How a designed minibinder meets a helical DUF664 domain

The surface that this binder covers is built mostly from helices, with a short stretch of strand and several loops at its edges. It is a mixed surface: greasy patches lie beside histidines, acidic side chains and exposed backbone. It belongs to a DUF664 domain-containing protein from Halobacillus, and the sequence used may be a single domain of it. The binder is a 71-residue minibinder made of four helices. All structures and binding effects described here were computed; none was measured in a laboratory.

Target sequence: MALIFYEVESEKAFTSKIGELVWMMNHVRSVTVEEVRYLTVEALDQREDGGNSIGALLLHTAAIEYVHQVISFEHRDLNEKEAEQWGAALTLGEDAAEAIHSRPASFYIKQLEDVRSGTLERLKEKGDEWLFEQRTWPNGLVHNPYYLWFHVMEDEINHRGQIRALVRKSKSMN

Starting binder sequence: MSEAERIFSDGGNTLYFLVMLASFPEIEYGLDDRDYQRLINLYRKNPPKTAKEVFDLVDDFVDKFLEEVRR

Here is the predicted structure of the unmutated complex.
């Protein structure tokens, strides 16, 4: 089991608030990874009627983080290649079931790690003031990158709850 | 053109903006996998052409969801 600290601190190589955000994102991720690290391919592929598999939810987590890179750092939507790569993971459901299966836990963990590496490279280039850059959605609602990256953590925690329910159900059905 | 309009009018696919927007009511109001798929299906049946239309689709969907839950 990985060593866990419950003291938020600013990760080195980042400015103060960004480093604290990175600490929290990494802590959330470490809990997610530990939940799934030892699951079999069969457990990762298991789904109920109309539901999503653990594998699909893991890749969805990576895809949501990737979309937030594109939007927050590059101020654009996904291009066609990115949409093709991430589309099934983003929409979930039957598209995900068809495209996302038969992979070991190490595959999903590497996807999560590769996307996170890109996030961290971009955050290293930013100062804390970037977190508070005011932006406006098409409906006039104001937000900033700080909220967007907090929301990425929210989404991961939410889906980790779904993953845990699936893990527990799989064990109780045996 | 606002930043949001630029993001989605530069030939981007409004589906990914929809997916990003849907994650907020998932957390705030507890939309489940079936609610999510209903929203995706509404999008596919009549894809919005602008970012504002995507917002309207999500807002309308959430309003109906909340009316059902609050009965």
């Amino acid at each position: 089991m990985a060593l866990i600290f419950y003291e938020v601190e600013s990760e080195k190589a980042f400015t103060s608030k960004i480093g604290e955000l990175v600490w929290m994102m990494n802590h959330v991720r470490s809990v997610t990874v530990e939940e799934v690290r030892y699951l079999t391919v069969e457990a990762l592929d298991q789904r109920e009627d109309g539901g999503n598999s653990i594998g699909a939810l893991l890749l969805h987590t990576a895809a949501i983080e990737y979309v937030h890179q594109v939007i927050s750092f590059e101020h654009r939507d996904l291009n066609e290649k990115e949409a093709e790569q991430w589309g099934a993971a983003l929409t979930l459901g039957e598209d995900a079931a068809e495209a996302i299966h038969s992979r070991p836990a190490s595959f999903y963990i590497k996807q999560l790690e590769d996307v996170r590496s890109g996030t961290l490279e971009r955050l290293k280039e930013k100062g804390d003031e970037w977190l508070f850059e005011q932006r406006t959605w098409p409906n006039g609602l104001v937000h900033n990158p700080y909220y967007l990256w907090f929301h990425v953590m929210e989404d991961e925690i939410n889906h980790r709850g779904q993953i845990r329910a699936l893990v527990r159900k799989s064990k109780s059905m045996n | 053109m606002s930043e949001a309009e630029r993001i989605f009018s530069d030939g981007g696919n409004t589906l990914y903006f929809l997916v990003m927007l849907a994650s907020f009511p998932e957390i705030e109001y507890g939309l489940d996998d079936r609610d999510y798929q209903r929203l995706i299906n509404l999008y596919r049946k009549n894809p919005p052409k602008t970012a504002k239309e995507v917002f309207d689709l999500v807002d309308d969907f959430v309003d109906k969801f909340l009316e059902e839950v609050r009965r």

In the starting model, helix 2 of the binder ran across the middle of the site. Its Tyr16 sat among the target's Leu78, Ala83, Gly87 and Leu90, Met20 met His68 and Ile71, and Phe24 met Trp137, Tyr147 and His151. Helix 3 supplied polar contacts: Asp33 to the target's Asn52 and Gln162, Tyr36 and Gln37 to the backbone of Leu90 and Thr91, and Arg44 to Asp95. Helices 1 and 4 covered the edge around the target's Arg135, Trp137 and Pro138. Each round below was compared with the best design so far, the incumbent.

The first round made two edits on helix 4, Ala51 to Pro and Asp59 to Glu. Together they were predicted to leave binding about where it was, so the starting design remained the incumbent. Ala51 had rested against the target's Pro138, and Pro51 did the same. Asp59 had only grazed the target's Asn139, whereas Glu59 hydrogen-bonded to it. That extra bond brought no visible gain, perhaps because it lies at the rim.

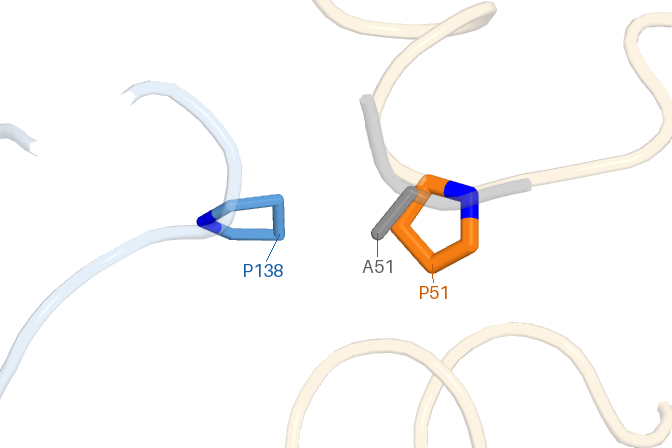
Close-up of Ala51 to Pro, with the old side chain in gray, the new one in orange and the target's Pro138 in blue. The close-ups each come from a single predicted structure, whose polar contacts are dashed; the text counts only contacts that most of the models share.

Round two combined Gln37 to His on helix 3 with Phe55 to Tyr on helix 4. The pair was predicted to impair binding severely and was dropped. In the incumbent, Gln37 hydrogen-bonded to the backbone of the target's Thr91 and touched Gly93, while Phe55 lay against Trp137, Pro138 and Asn139. With both edits the model no longer placed the binder reliably on the target, so there are no new contacts to compare. The result cannot be assigned to either edit.

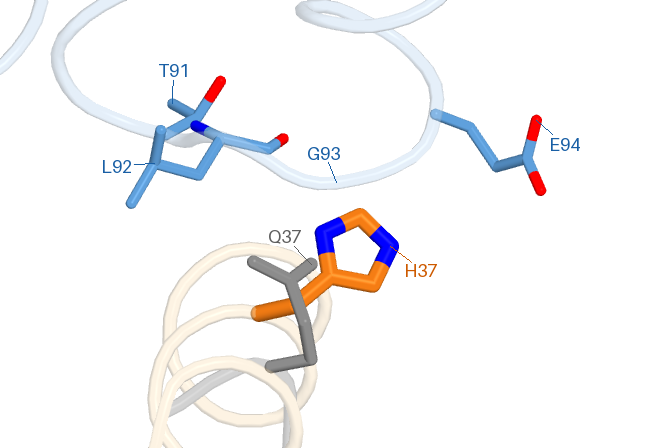
Close-up of Gln37 to His, with the target's Thr91, Leu92, Gly93 and Glu94.

Round three changed two residues of helix 2, Tyr16 to Gly and Ile27 to Thr. This was predicted to improve binding by a wide margin, and both edits were carried into a new incumbent. Tyr16 had filled a space between the target's Leu78, Ala83, Gly87 and Leu90 and bonded to the backbone of Ala83. Gly16 gave all that up, but its own backbone hydrogen-bonded to the target's Asp77. Thr27 kept Ile27's contacts with Glu154 and Asn158 and added His151. One possible reading is that a bulky residue at 16 had held the helix away from a better fit, though the two edits were never separated.

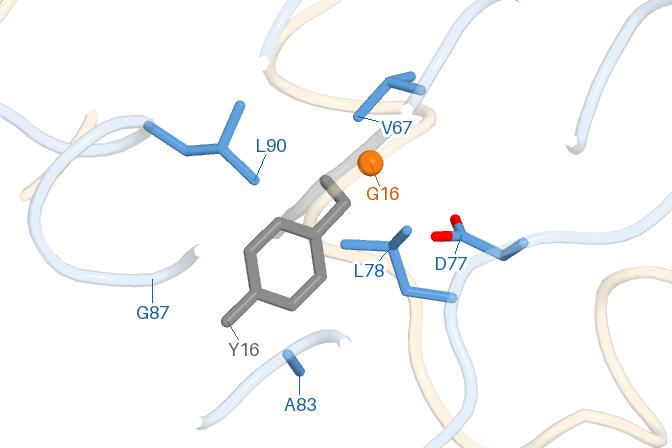
Close-up of Tyr16 to Gly, with the target's Val67, Asp77, Leu78, Ala83, Gly87 and Leu90.

In round four, Thr14 became Gly and Leu15 became Phe, again on helix 2. The prediction was weaker binding, and the incumbent stood. Leu15 had touched the target's Leu90 and Thr91; Phe15 kept Leu90 but lost Thr91. The backbones of Gly14 and Phe15 both bonded to Asp77. Nearby, the binder's Phe17 exchanged Trp137 for Ile71, and Ile40 lost Thr91. The larger Phe15 may have shifted its neighbors, although Gly14 could have contributed too.

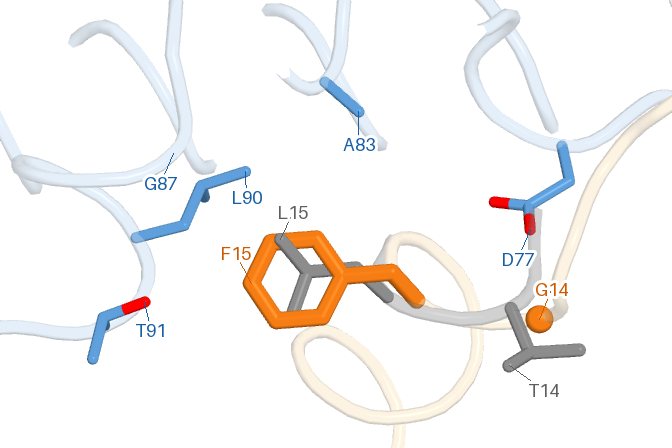
Close-up of Leu15 to Phe and Thr14 to Gly, with the target's Asp77, Ala83, Gly87, Leu90 and Thr91.

Round five put glutamine at two places on helix 2, Met20 to Gln and Glu26 to Gln. The pair was predicted to improve binding, and it entered the incumbent. Met20 had lain against the target's His68, Ile71 and Trp137. Gln20 stayed against His68 and Ile71 and added a hydrogen bond to His68. Glu26 had been close to the target's Asp155, which carries the same charge, while Gln26 was neutral and hydrogen-bonded to His159. Removing that repulsion probably helped, but the round does not show how much each edit gave.

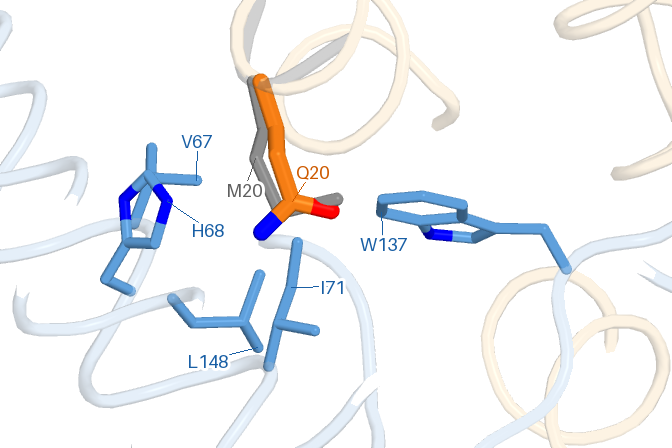
Close-up of Met20 to Gln, with the target's Val67, His68, Ile71, Trp137 and Leu148.

Round six spread three edits over three helices: Arg6 to Tyr, Val19 to Met and Tyr36 to Trp. Binding was predicted to suffer, and none was kept. Arg6 had made little contact, whereas Tyr6 reached the target's Ile71 and His143. Met19 kept Val19's contact with Leu90 and added Ile64. Trp36 lost Tyr36's bond to the backbone of Leu90 and its contact with Thr91, bonding to the backbone of Thr91 instead. Since several contacts were gained, the contact list does not clearly explain the loss.

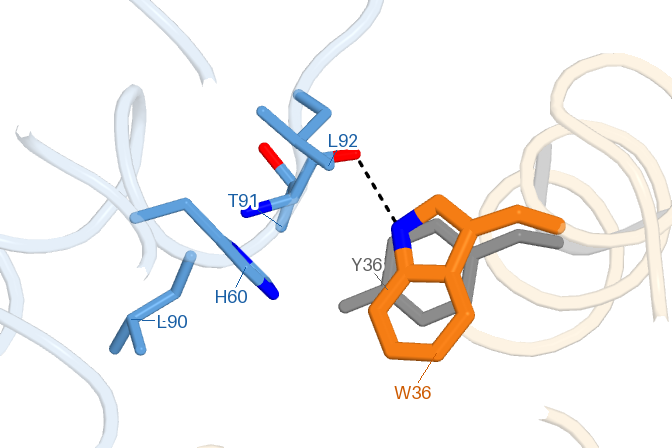
Close-up of Tyr36 to Trp, with the target's His60, Leu90, Thr91 and Leu92.

Round seven shortened one side chain and removed another, through Glu3 to Asp on helix 1 and Gln20 to Gly on helix 2. The model predicted poorer binding, and the incumbent was unchanged. Glu3 had formed a salt bridge with the target's Arg135, while Asp3 held no lasting contact. Gln20 had bonded to His68 and rested on Ile71; Gly20, with no side chain to offer, made only slight contact with His68 and His151. Both losses could matter, and this round alone cannot rank them.

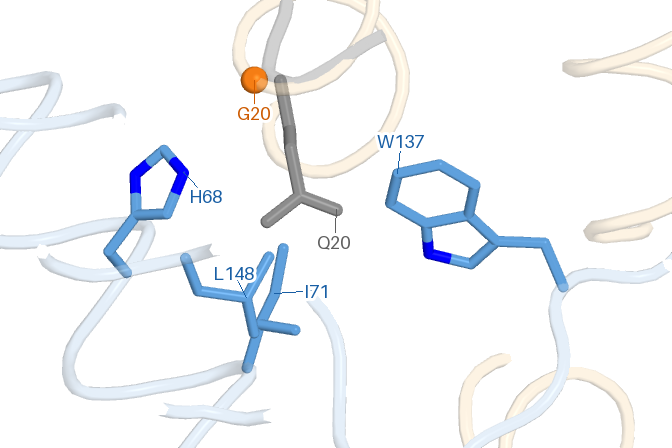
Close-up of Gln20 to Gly, with the target's His68, Ile71, Trp137 and Leu148.

Round eight joined Ile7 to Gln, Gly16 to Asn and Arg44 to Ser. Together they were predicted to weaken binding greatly, and they were discarded. Ile7 had touched the target's His75 and Arg76, but Gln7 kept no stable contact. Asn16 met Leu78 and lost the backbone bond that Gly16 had made to Asp77. Arg44 had paired with the acidic Asp95 and bonded to Thr91, and the uncharged Ser44 did neither. With three sites losing contacts, the blame is shared.

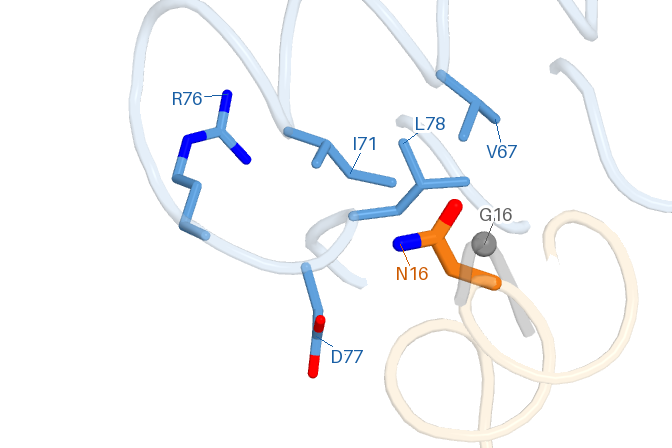
Close-up of Gly16 to Asn, with the target's Val67, Ile71, Arg76, Asp77 and Leu78.

Round nine brought Asn13 to Tyr in the loop before helix 2, plus Asp33 to His and Gln37 to Asp on helix 3. The outcome was a predicted loss of binding, so the incumbent continued. Tyr13 gained contact with the target's Asn79, Glu80 and Ala83, where Asn13 had made only light contacts. His33, however, traded Asp33's bonds to Asn52 and Gln162 for a contact with Gly51, and Asp37 lost Gln37's bond to the backbone of Thr91. The lost polar contacts on helix 3 may have outweighed the new ones at 13.

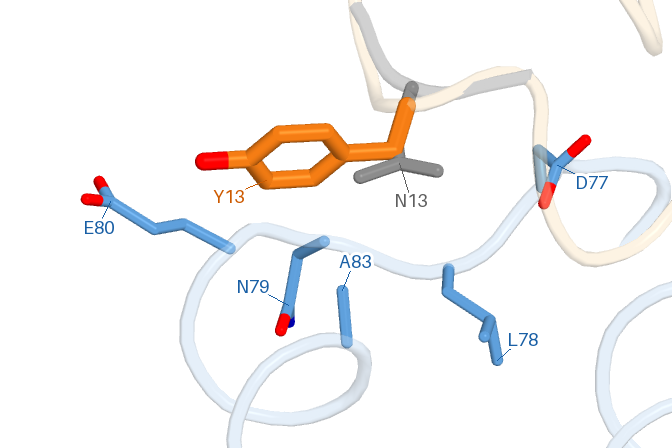
Close-up of Asn13 to Tyr, with the target's Asp77, Leu78, Asn79, Glu80 and Ala83.

Round ten altered Ser23 to Asp, Tyr36 to His and Phe55 to Arg. It was predicted to harm binding badly, and all three edits were set aside. Ser23 had hydrogen-bonded to the target's His151; Asp23 still touched His151 but lost the bond and came near Asp155. His36 kept no more than faint contact with Leu90, Thr91 and Leu92. Arg55 bonded to the backbone of Pro138 and lost Phe55's contact with Trp137. The like charges of Asp23 and Asp155 are one likely cost among several.

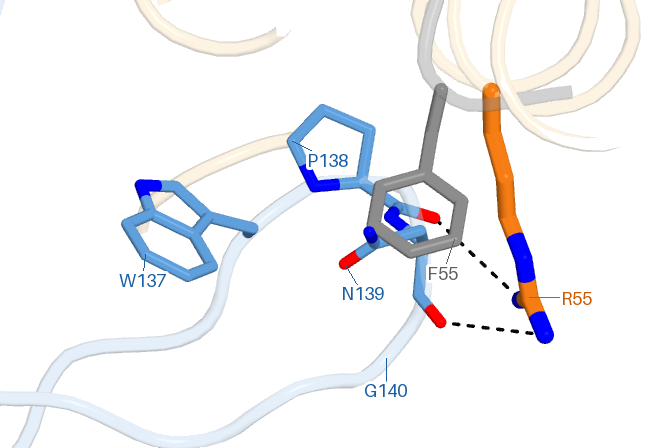
Close-up of Phe55 to Arg, with the target's Trp137, Pro138, Asn139 and Gly140.

Round eleven tested Phe17 to Arg, Ser23 to Leu and Asp33 to His. Binding was predicted to be worse, and the incumbent kept its place. Phe17 had lain against the target's Trp137 and Pro138 while its backbone bonded to Asp77; Arg17 touched Ile71 instead. Leu23 gained contact with Ile64 and Asp155 but could not replace Ser23's bond to His151. His33 again met Gly51 rather than bonding to Asn52 and Gln162. Lost hydrogen bonds are a plausible common cause, without showing which edit cost most.

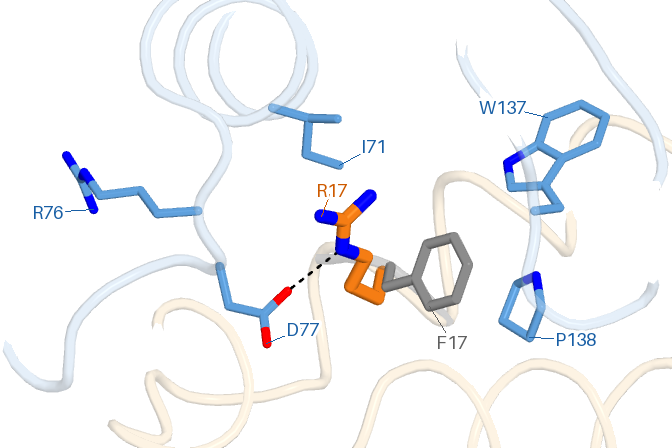
Close-up of Phe17 to Arg, with the target's Ile71, Arg76, Asp77, Trp137 and Pro138.

Round twelve altered two aromatic residues of helix 2, Phe17 to Tyr and Phe24 to Glu. Binding was predicted to decline, and neither edit was adopted. Tyr17 kept the backbone bond to the target's Asp77, but its side chain met Ile71 and Asp77 rather than Trp137 and Pro138. Glu24 bonded to Tyr147 and still touched His151, yet lost Trp137. Both positions therefore gave up contact with the same tryptophan, which may account for the decline.

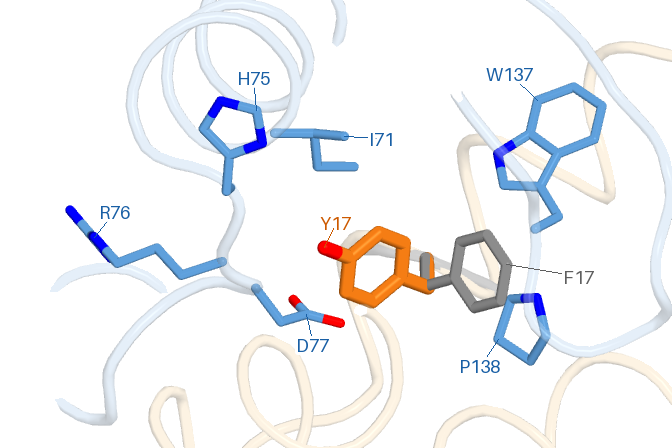
Close-up of Phe17 to Tyr, with the target's Ile71, His75, Arg76, Asp77, Trp137 and Pro138.

Round thirteen paired Gln26 to Glu on helix 2 with Lys52 to Arg on helix 4. This was predicted to impair binding, and the incumbent stayed. Gln26 had bonded to the target's His159; Glu26 lost that bond and again sat near the like-charged Asp155. Lys52 and Arg52 both made the same slight contact with Pro138. The contacts therefore point to Glu26 as the likelier cause, though the edits came together.

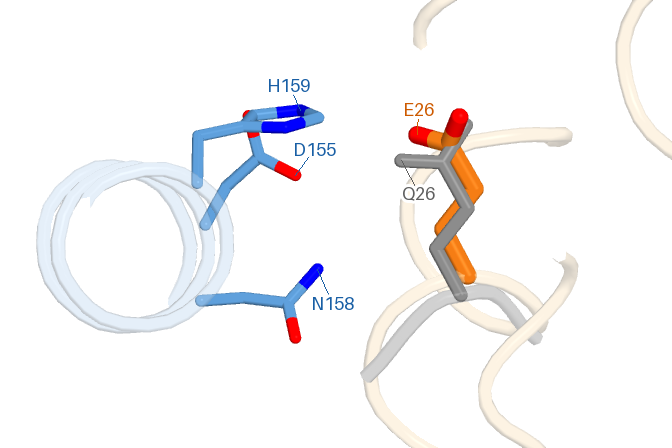
Close-up of Gln26 to Glu, with the target's Asp155, Asn158 and His159.

Round fourteen carried Phe24 to Ile, Arg44 to Lys and Phe55 to Gln. The trio was predicted to improve binding and became part of a new incumbent. Ile24 touched the same three target residues as Phe24: Trp137, Tyr147 and His151. Lys44 kept the salt bridge with Asp95 but not Arg44's bond to Thr91. Gln55 stayed on Pro138 and Asn139 and let go of Trp137, while the binder's unedited Asp59 now bonded to Asn139. Gln26 lost its bond to His159. The essential contacts were largely kept, but they do not explain why the prediction rose.

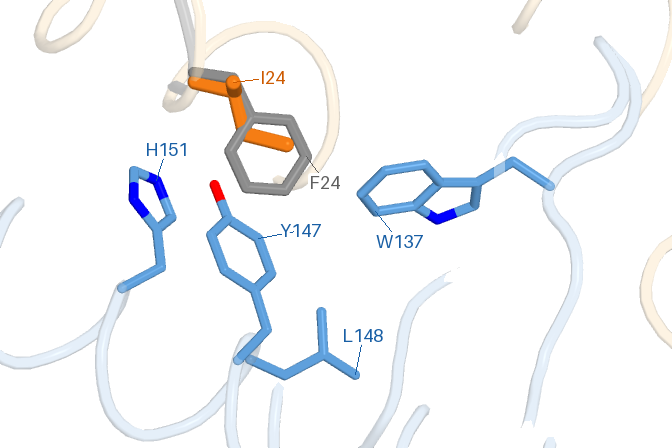
Close-up of Phe24 to Ile, with the target's Trp137, Tyr147, Leu148 and His151.

Round fifteen introduced Gly16 to Met and Leu21 to Glu on helix 2. The two were predicted to damage binding heavily, and they went no further. Met16 met the target's Val67, Ile71, Asp77 and Leu78, but the backbone bond from position 16 to Asp77 disappeared. Leu21 had rested on Trp137, and Glu21 hydrogen-bonded to it instead. The binder's Phe17 also lost both Asp77 and Trp137. More side-chain contact at 16 clearly did not make up for the rest, perhaps because the added bulk disturbed the helix's seat.

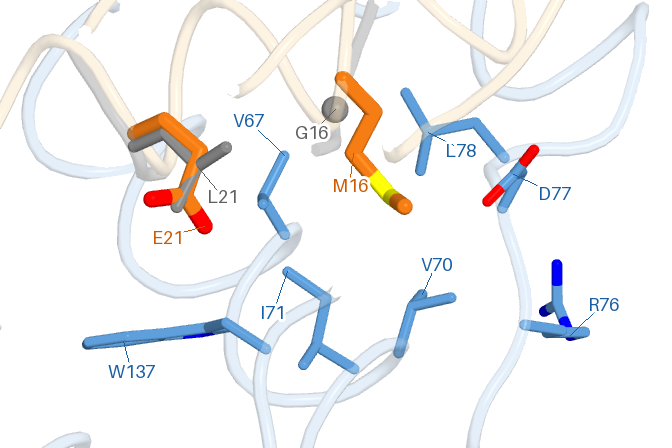
Close-up of Gly16 to Met and Leu21 to Glu, with the target's Val67, Val70, Ile71, Arg76, Asp77, Leu78 and Trp137.

Round sixteen returned to helix 4 with Ala51 to Leu and Lys52 to Ser. Predicted binding hardly moved, and the incumbent was retained. All four side chains, old and new, made no more than slight contact with the target's Pro138. Size at 51 and charge at 52 therefore seem to matter little here.

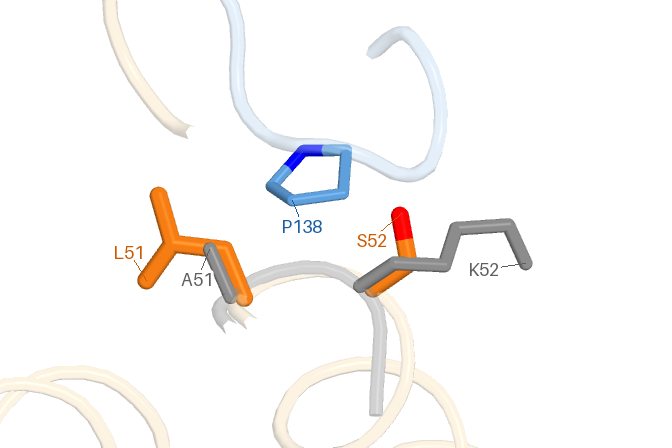
Close-up of Ala51 to Leu and Lys52 to Ser, with the target's Pro138.

Round seventeen made the edits Phe8 to Met on helix 1 and Gln37 to Asn on helix 3. The model predicted no real difference, so the incumbent was not replaced. Met8 rested on the target's Asp77 just as Phe8 had. Asn37, one carbon shorter than Gln37, lost the bond to the backbone of Thr91 and only brushed Gly93. That bond therefore appears helpful at most, not essential.

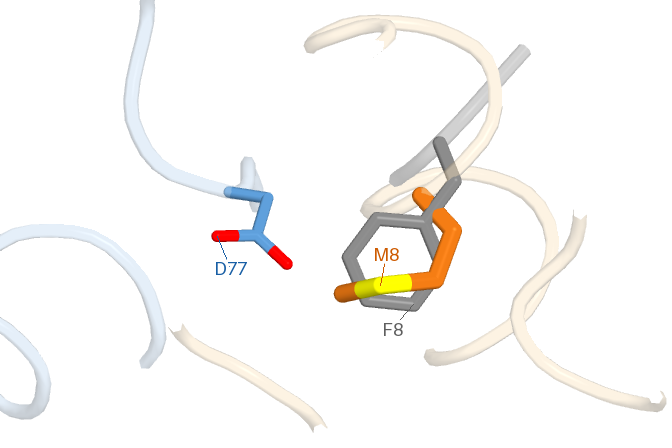
Close-up of Phe8 to Met, with the target's Asp77.

Round eighteen combined Glu3 to Asp with Asn13 to Val. Predicted binding was again about level, and the edits were not carried forward. In this incumbent Glu3 made only light contact with the target's His75 and Arg135, and Asp3 lightly touched Thr136. Val13 settled against Leu78, Glu80 and Ala83, where Asn13 had made weaker contacts. The new greasy contact at 13 brought no net benefit, perhaps because it sits at the edge of the site.

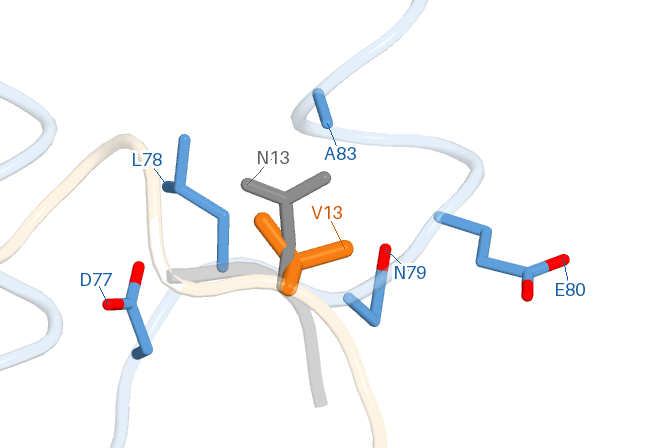
Close-up of Asn13 to Val, with the target's Asp77, Leu78, Asn79, Glu80 and Ala83.

The best design of the run was thus the incumbent set in round fourteen. It differs from the start by Tyr16 to Gly, Met20 to Gln, Phe24 to Ile, Glu26 to Gln, Ile27 to Thr, Arg44 to Lys and Phe55 to Gln. It was predicted to bind far better than the starting design, with a confidently modelled interface.

Final binder sequence: MSEAERIFSDGGNTLGFLVQLASIPQTEYGLDDRDYQRLINLYKKNPPKTAKEVQDLVDDFVDKFLEEVRR

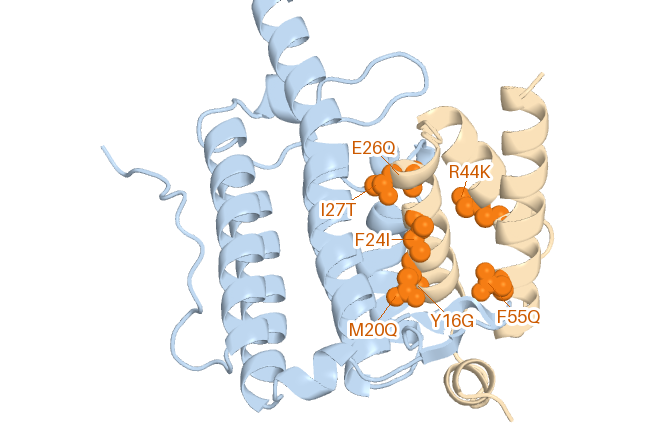
The whole final complex, with the target in pale blue, the binder in pale orange and the side chains that differ from the start as orange spheres.

What the predictions favor is a binder whose helix 2 lies close to the target and carries most of the interface. Position 16 seems to want glycine, whose backbone can bond to the target's Asp77: designs with Tyr, Asn or Met there all scored lower, though always alongside other edits. Position 17 favors Phe against Trp137 and Pro138, and Leu21 and a greasy residue at 24 serve the same tryptophan. Ile did well at 24, while Glu appeared in losing rounds at both 21 and 24. Gln at 20 suits His68 and Ile71, and Ser at 23 suits His151.

On helix 3, Asp33 is favored for its bonds to Asn52 and Gln162, and Tyr36 for its contacts with Leu90, Thr91 and Leu92. Position 44 favors a positive charge facing Asp95, which Arg and Lys both supply. Gln37 is useful but can apparently be shortened to Asn. At the rim, positions 3, 8, 13, 51, 52 and 59 tolerated at least one substitution with little predicted change, so they are less promising places to seek large gains. Position 55 accepted Gln in an improving round, while Tyr and Arg there came with steep losses that other edits may have caused.

The main things to avoid are negative charge near Asp155, as at positions 23 and 26, bulk at position 16, and any exchange that gives up contact with Trp137 or a helix 3 polar bond for scattered new contacts. Most edits were tested in company, so these are leanings of the model, best checked one substitution at a time.